# Substitutions in a minibinder against a PTS EIIA domain

The target was the PTS EIIA type-2 domain of the multiphosphoryl transfer protein from Escherichia coli O157:H7.

Target sequence: PLLALENIFVDQAFSNKEQAIQFLCGNLGVNGRTEHPFELEEDVWQREEIVTTGVGFGVAIPHTKSQWIRHSSISIARLAKPVDWQSEMGEVELVIMLTLGANEGMNHVKVFSQLARKLVNKNFRQSLFAAQDAQSILTLLETE

Starting binder, the first template: SPEAEILAEALAEIDRIEKRIRRKMAKHPYDVAKLADILHEMPEDLVAELKRRMKKEAAQDAYDAATGNPNSSKKN

Here is the predicted structure of the unmutated complex.
């Protein structure tokens, strides 16, 4: 499944952007979503290095299409404090990482479009930041 | 309201981007390499639109705060 509770974290304290991305990719390795978490992380960085994925209002959406992910996954970390994302749009407090499998092309369009529709909605963003735990975030993403 | 208008415009543009991507893919239904190229580029159109709409919302929030509008947001 695209969304799983074990890929959602709240109140995470990271020193920097690198630690956040490494943590989320490593977690996918622990959860069996990848056998190659280092290579997956490199794919995320290859995209992130072009232009940062900080989109404003505390949100970043690092993403990649990767041969190294077994199942397309959304990973989420809501951060205990803001982290510099080298973005003109400001610091980040919510990381939504999309690691999409190479064989799911039409689903990629749908997944990204649906996430974008939710993120432009101020009430949805406020609900994500107000959520008490990972289960509440999971429910918000599965609703609508 | 200005917030509702910004949201509606963002949703409409996201729909237009999605339709454009699907039309490009429909032109090459069995060309795996071309489809892969389209899908490699697809997220960037959506990320750019997100940034543009978030910037527009932030500008509206700053205007509201400067004029005493009760809709103002203190996030970002």
């Amino acid at each position: 499944p695209l969304l799983a509770l074990e890929n959602i974290f709240v109140d995470q304290a990271f020193s920097n952007k690198e630690q956040a991305i490494q943590f989320l990719c490593g977690n996918l390795g622990v959860n069996g979503r990848t056998e190659h978490p280092f290579e997956l992380e490199e794919d995320v960085w290859q995209r992130e290095e072009i232009v940062t994925t900080g989109v404003g209002f505390g949100v970043a959406i690092p993403h990649t299409k990767s041969q190294w992910i077994r199942h397309s996954s959304i990973s989420i970390a809501r951060l205990a404090k803001p982290v510099d994302w080298q973005s003109e749009m400001g610091e980040v407090e919510l990381v939504i990482m999309l690691t999409l499998g190479a064989n799911e092309g039409m689903n990629h369009v749908k997944v990204f479009s649906q996430l974008a529709r939710k993120l432009v909605n101020k009430n949805f963003r406020q609900s994500l930041f107000a959520a008490q735990d990972a289960q509440s975030i999971l429910t918000l993403l599965e609703t609508e | 309201s200005p917030e509702a208008e910004i949201l509606a415009e963002a949703l409409a543009e996201i729909d237009r981007i999605e339709k454009r991507i699907r039309r490009k893919m429909a032109k090459h239904p069995y060309d795996v390499a071309k489809l892969a190229d389209i899908l490699h580029e697809m997220p960037e159109d959506l990320v750019a639109e997100l940034k543009r709409r978030m910037k527009k919302e932030a500008a509206q929030d700053a205007y509201d705060a400067a004029t005493g509008n009760p809709n103002s947001s203190k996030k970002n």

Every structure and binding outcome here was a prediction drawn from a modeled interface, and none was measured.

## Round 1: L50A

With L50A installed, the design was predicted to be a far inferior binder. L50, on the binder's second helix, had rested against target V55, A116 and L119, whereas the alanine variant could not be placed reliably on the target. Cutting leucine back to a methyl group probably left this hydrophobic patch unfilled. The template kept L50.

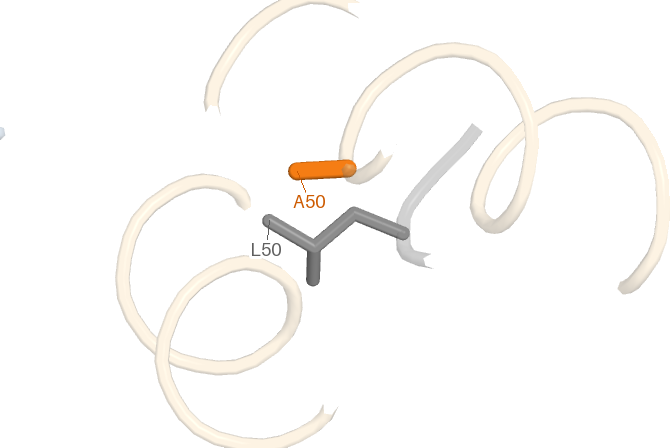
L50A, with no target residue near enough to draw; close-ups show the old side chain in gray, the new one in orange and any target residues in blue. The close-ups each come from a single predicted structure, whose polar contacts are dashed; the text goes by what most predictions agree on, which may be fewer bonds.

## Round 2: A36D

The A36D form was predicted to grip the target far less tightly than the template and was dropped. On helix 2, A36 had only grazed target K65, and aspartate formed a salt bridge with it. Elsewhere, however, binder E3 lost its bridge to target K122, and binder L7 left target V120 and N121. The new charge pair apparently could not make up for a poorer fit along helix 1.

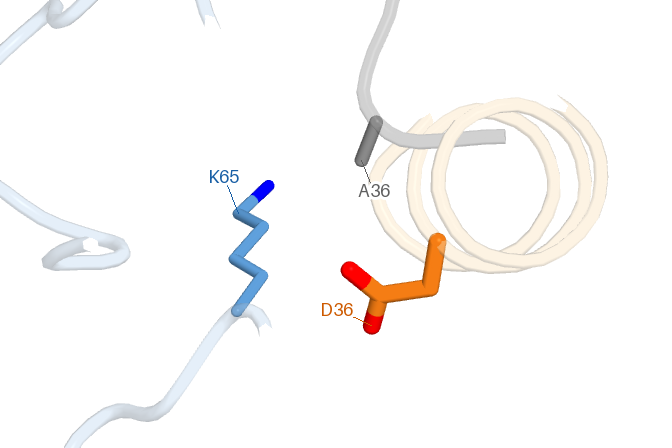
A36D beside target K65.

## Round 3: E57D

Carrying E57D, the binder was expected to bind far worse than the template, so glutamate stayed. E57, on helix 2, had lain against target F57 and formed a salt bridge with target R125. With aspartate, no dependable binding mode emerged. The charge was the same but the side chain was one methylene shorter, which suggested that reach mattered here.

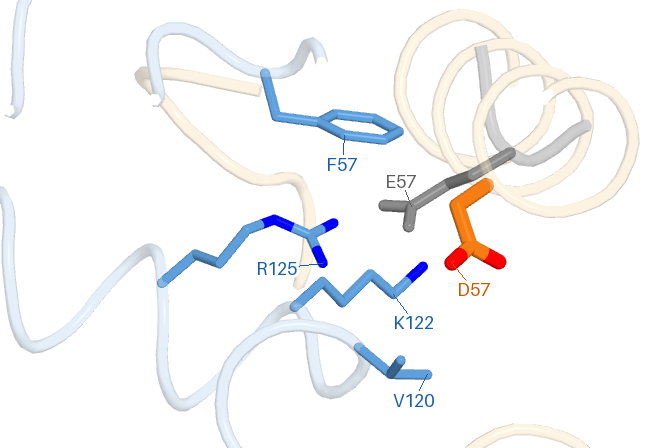
E57D with target F57, V120, K122 and R125.

## Round 4: A10Y

A10Y was likely a large setback for predicted binding and was not kept. A10, on helix 1, had sat against target V120, and the tyrosine variant had no well-defined position on the target. An alanine in an interface often marks a place where two backbones approach closely, and there was probably no room for an aromatic ring.

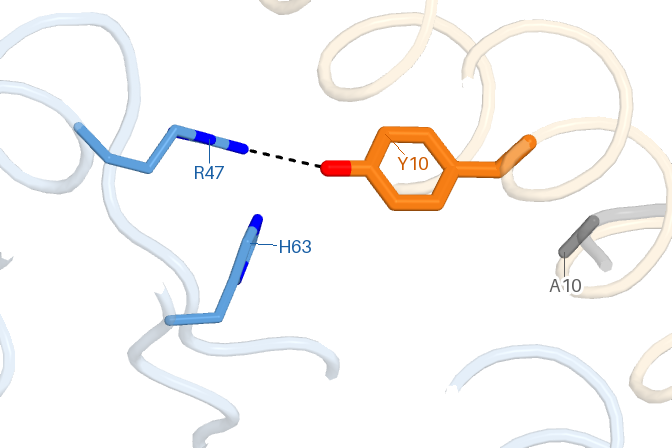
A10Y with target R47 and H63.

## Round 5: I14T

According to the model, I14T likely diminished binding greatly, and the template stood. I14, on helix 1, had nestled among target A116, R117 and V120; with threonine, the arrangement of the complex became uncertain. Threonine shares isoleucine's branching but is smaller and carries a hydroxyl, so it presumably covered this largely nonpolar surface poorly.

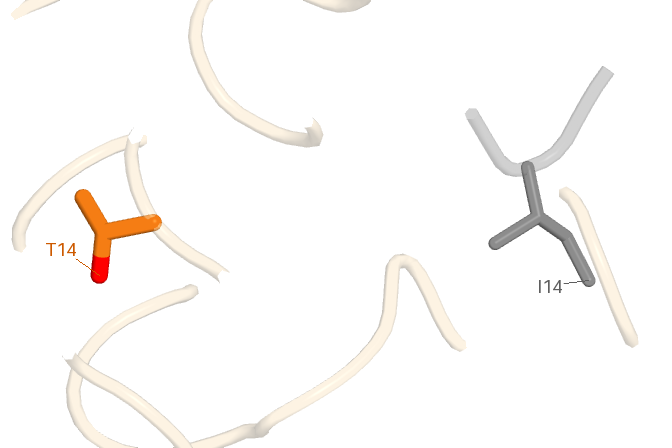
I14T, with no target residue close enough to show.

## Round 6: E3W

For the E3W variant, the computed affinity declined steeply, and E3 was retained. This glutamate, near the start of helix 1, had formed a salt bridge with target K122. The tryptophan variant gave no trustworthy complex. Either the lost charge or the added bulk could have been responsible, and this substitution did not separate the two.

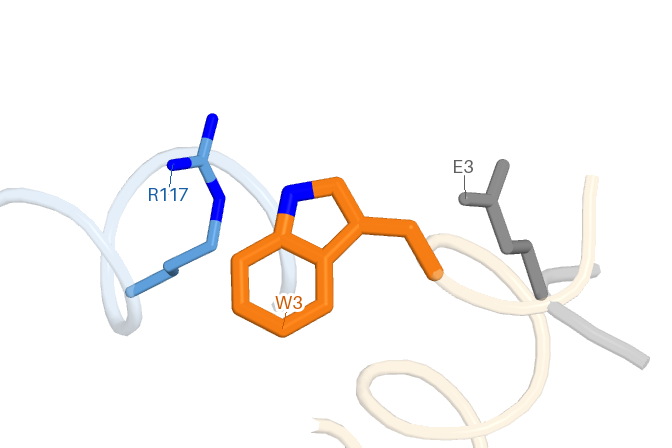
E3W with target R117.

## Round 7: L50M

With L50M installed, the design was predicted to be a superior binder, and it became the template. Methionine kept leucine's contacts with target V55, A116 and L119 and also reached I61 and V120. Its longer, unbranched side chain probably followed the hydrophobic surface more fully. Together with L50A, this suggested that the position rewarded filling the available space.

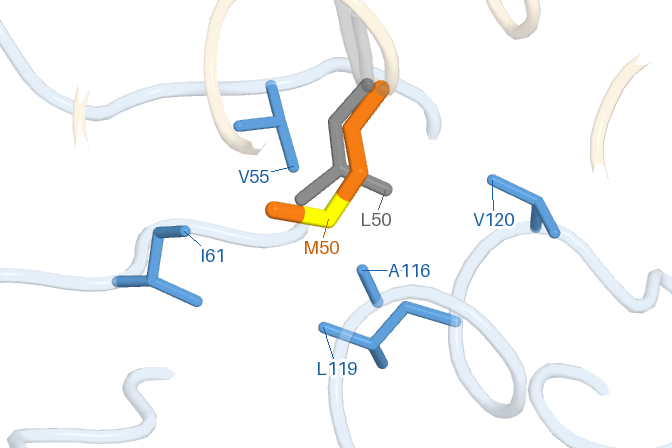
L50M among target V55, I61, A116, L119 and V120.

## Round 8: K74N

The K74N form was modeled as gripping the target about as tightly as the L50M template and was not adopted. K74, in the binder's C-terminal loop, had lacked a lasting partner. N74 made a backbone hydrogen bond to target K122 and touched target Q126, while other contacts came and went. Contacts from a potentially mobile tail may have been worth little.

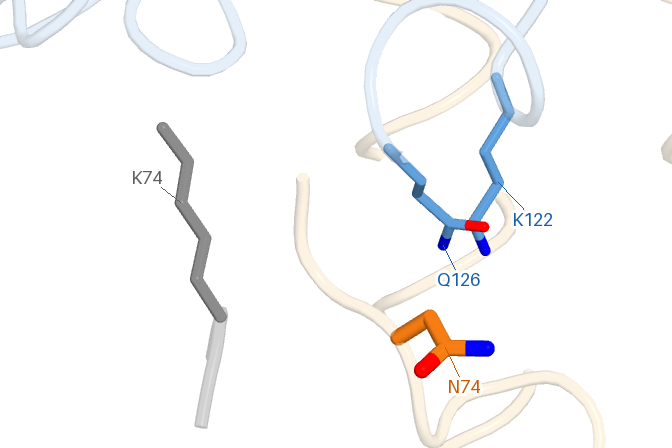
K74N with target K122 and Q126.

## Round 9: P43Y

Carrying P43Y, the binder was predicted to bind better than the template. P43, on helix 2, had touched target H63 and F112; tyrosine kept both and added I61 and L98. Binder M25, V32 and A36 also gained contacts, although binder K51 lost a hydrogen bond to the backbone of target T52.

The ring probably buried more nonpolar surface. Removing proline, which cannot donate a backbone hydrogen bond, may also have steadied the helix. The template became L50M+P43Y.

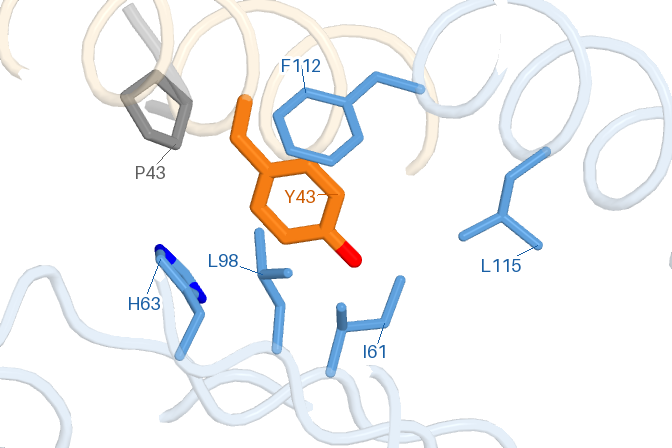
P43Y among target I61, H63, L98, F112 and L115.

## Round 10: V47D

V47D was a severe setback in the prediction and was discarded. V47, one helical turn from binder Y43, had leaned on target I61 and H63, and the aspartate variant found no convincing way to sit on the target. Burying a carboxylate beside isoleucine would strip away its water with little compensation, a plausible reason for the loss.

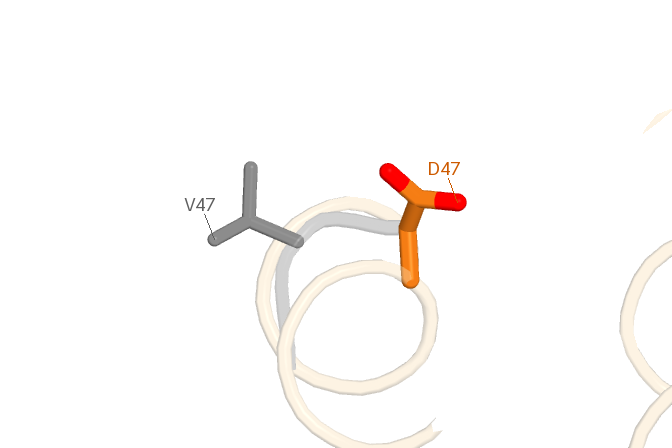
V47D, with no target residue within drawing distance.

## Round 11: K74N

By the model's account, K74N likely had no real effect on binding in the L50M+P43Y template, which kept its lysine. This time neither residue held a persistent contact with the target. The asparagine contacts of round 8 did not recur, supporting the view that they were incidental.

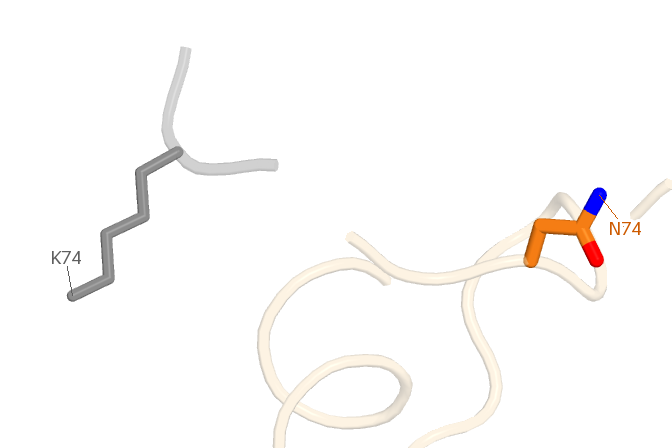
K74N, with no target residue near enough to appear.

## Round 12: L39I

For the L39I variant, the predicted affinity held about steady, and leucine remained. L39, on helix 2, had met target L100, H108, V109 and F112. Isoleucine kept L100 and exchanged the others for target E104. Gains elsewhere, including a salt bridge from binder K51 to target E88, may have offset what the change in branching cost.

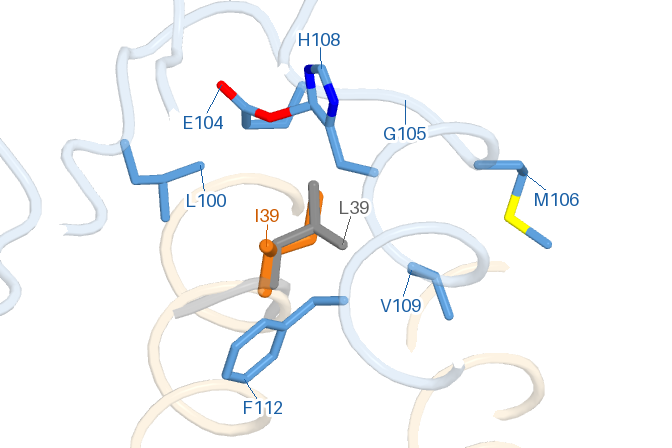
L39I with target L100, E104, G105, M106, H108, V109 and F112.

## Round 13: A33Y

With A33Y in place, the design was expected to be a much poorer binder and was set aside. A33, on helix 2, had just brushed target A102 and N103, and tyrosine found no stable partner. Binder I14 and E18 also lost contact with target S113. The ring may have fitted poorly beside the target loop and shifted the binder.

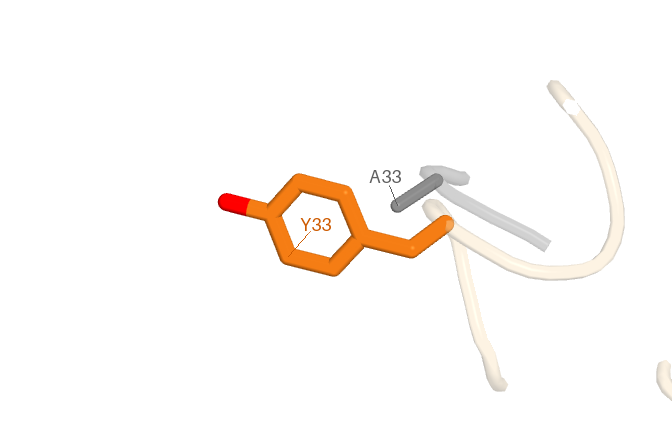
A33Y, with no target residue close enough to draw.

## Round 14: L11D

The L11D form was predicted to hold the target about as tightly as the template and was not carried forward. L11, on helix 1, had lain along target R117, and aspartate formed a salt bridge with it instead. Arginine offers both an aliphatic stem and a charged tip, so one interaction plausibly replaced the other, even though binder A10 and I14 lost touch with target V120.

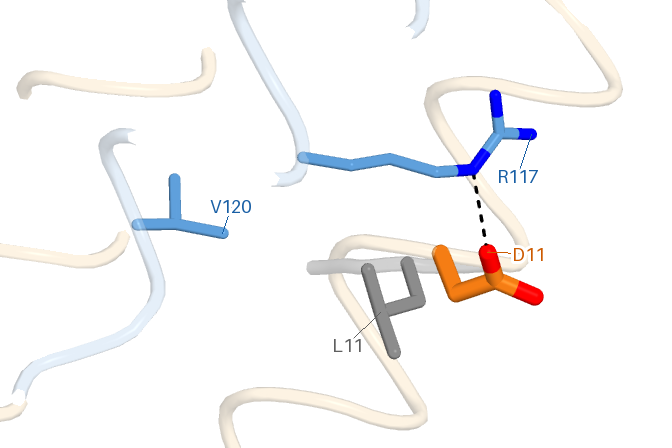
L11D with target R117 and V120.

## Round 15: D37E

Carrying D37E, the binder was computed to bind much like the template, which stayed unchanged. D37, on helix 2, had formed a salt bridge with target K65, which the longer glutamate only skimmed. Either this bridge contributed little, as is common for charge pairs exposed to water, or shifts elsewhere compensated.

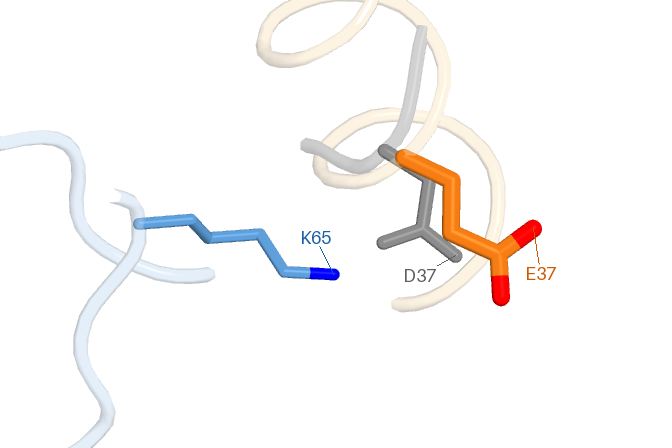
D37E beside target K65.

## Round 16: M42K

M42K was likely a major setback for modeled binding, so methionine stayed. M42, on helix 2, had pressed against target V109, F112 and S113, and the lysine variant could not be positioned with any certainty. Both side chains are long and flexible, but lysine ends in a charge, which this mostly hydrophobic helix face probably could not accommodate.

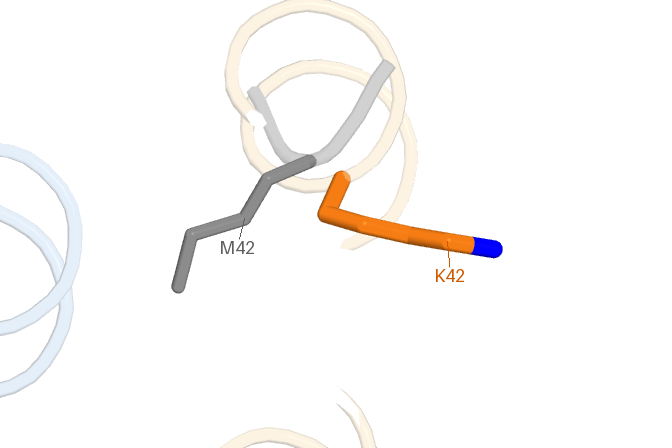
M42K, with no target residue in drawing range.

## Round 17: N76E

The model indicated that N76E likely left binding about the same, and it was not retained. The binder's last residue moved from target F129 to target F57. Meanwhile, the salt bridge with target E88 passed from binder K55 to K51. As at position 74, the tail seemed able to change partners at little gain or cost.

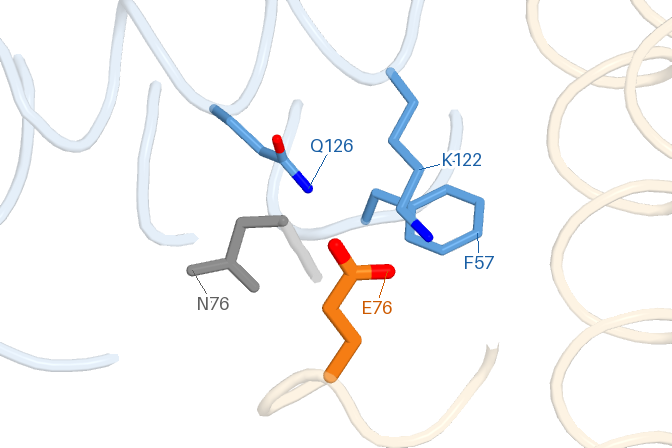
N76E with target F57, K122 and Q126.

## Round 18: A33F

For the A33F variant, the predicted affinity fell sharply, and the template kept alanine. Phenylalanine gave up the faint contacts with target A102 and N103 without settling elsewhere, and binder E18 again lost its hydrogen bond to target S113. Because tyrosine and phenylalanine fared alike, the bulk of the ring was a likelier cause than tyrosine's hydroxyl.

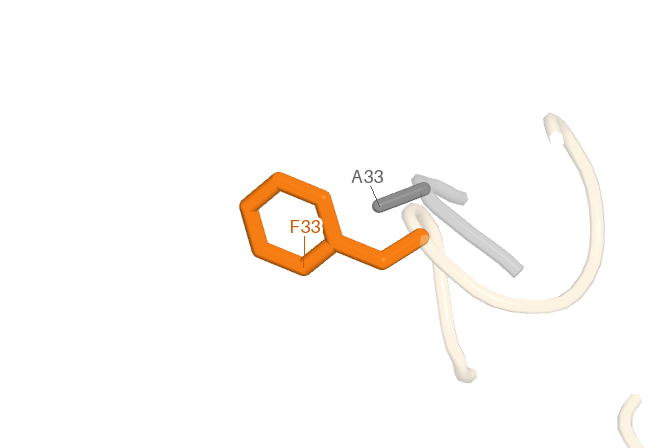
A33F, with no target residue near enough to show.

## Round 19: R53H

With R53H installed, the design was predicted to be a slightly superior binder, and it became the template. R53, on helix 2, had made no consistent contact with the target. Histidine rested on target V120 and hydrogen-bonded to its backbone. The compact ring probably suited this short distance better than the long, flexible arginine.

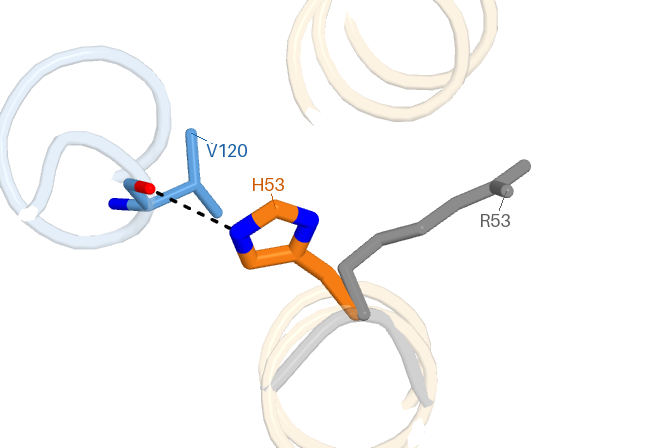
R53H beside target V120.

## The resulting design: P43Y+L50M+R53H

The best design overall carried P43Y+L50M+R53H. It was predicted to bind far better than the starting binder, and its interface was modeled with confidence.

Final sequence: SPEAEILAEALAEIDRIEKRIRRKMAKHPYDVAKLADILHEMYEDLVAEMKRHMKKEAAQDAYDAATGNPNSSKKN

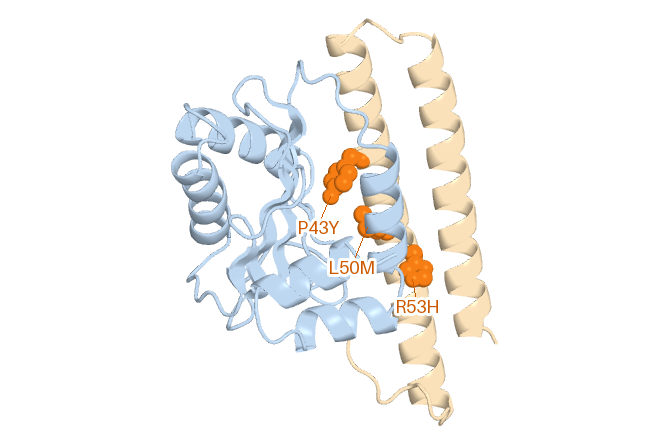
The whole final complex, with the target in pale blue, the binder in pale orange and the side chains of P43Y+L50M+R53H as orange spheres.

## What this target wants from a binder

The predictions favored a well-filled hydrophobic face on binder helix 2: methionine at 42 against target V109 and F112, tyrosine at 43 reaching target I61 and L98, a nonpolar residue such as valine at 47, and methionine at 50 spanning target I61, A116, L119 and V120. On helix 1, they favored a small residue at 10 and a hydrophobic one at 14, both against target V120.

Around that core, they favored glutamate at binder position 57, long enough to reach target R125, and, slightly, histidine at 53. Glutamate was also preferred to tryptophan at 3, although its salt bridge was absent from the final interface. Binder D15 and E18 paired with target R117, binder E44 with target R47, and binder K55 with target E88, but these positions were never varied. Positions 11, 37, 39, 74 and 76 tolerated the substitutions tried without benefiting.

The predictions disfavored charge at binder positions 42 and 47, smaller side chains at 14, 50 and 57, aromatic rings at 10 and 33, and aspartate at 36. Extending nonpolar contact where there was room served the modeled interface better than adding a salt bridge.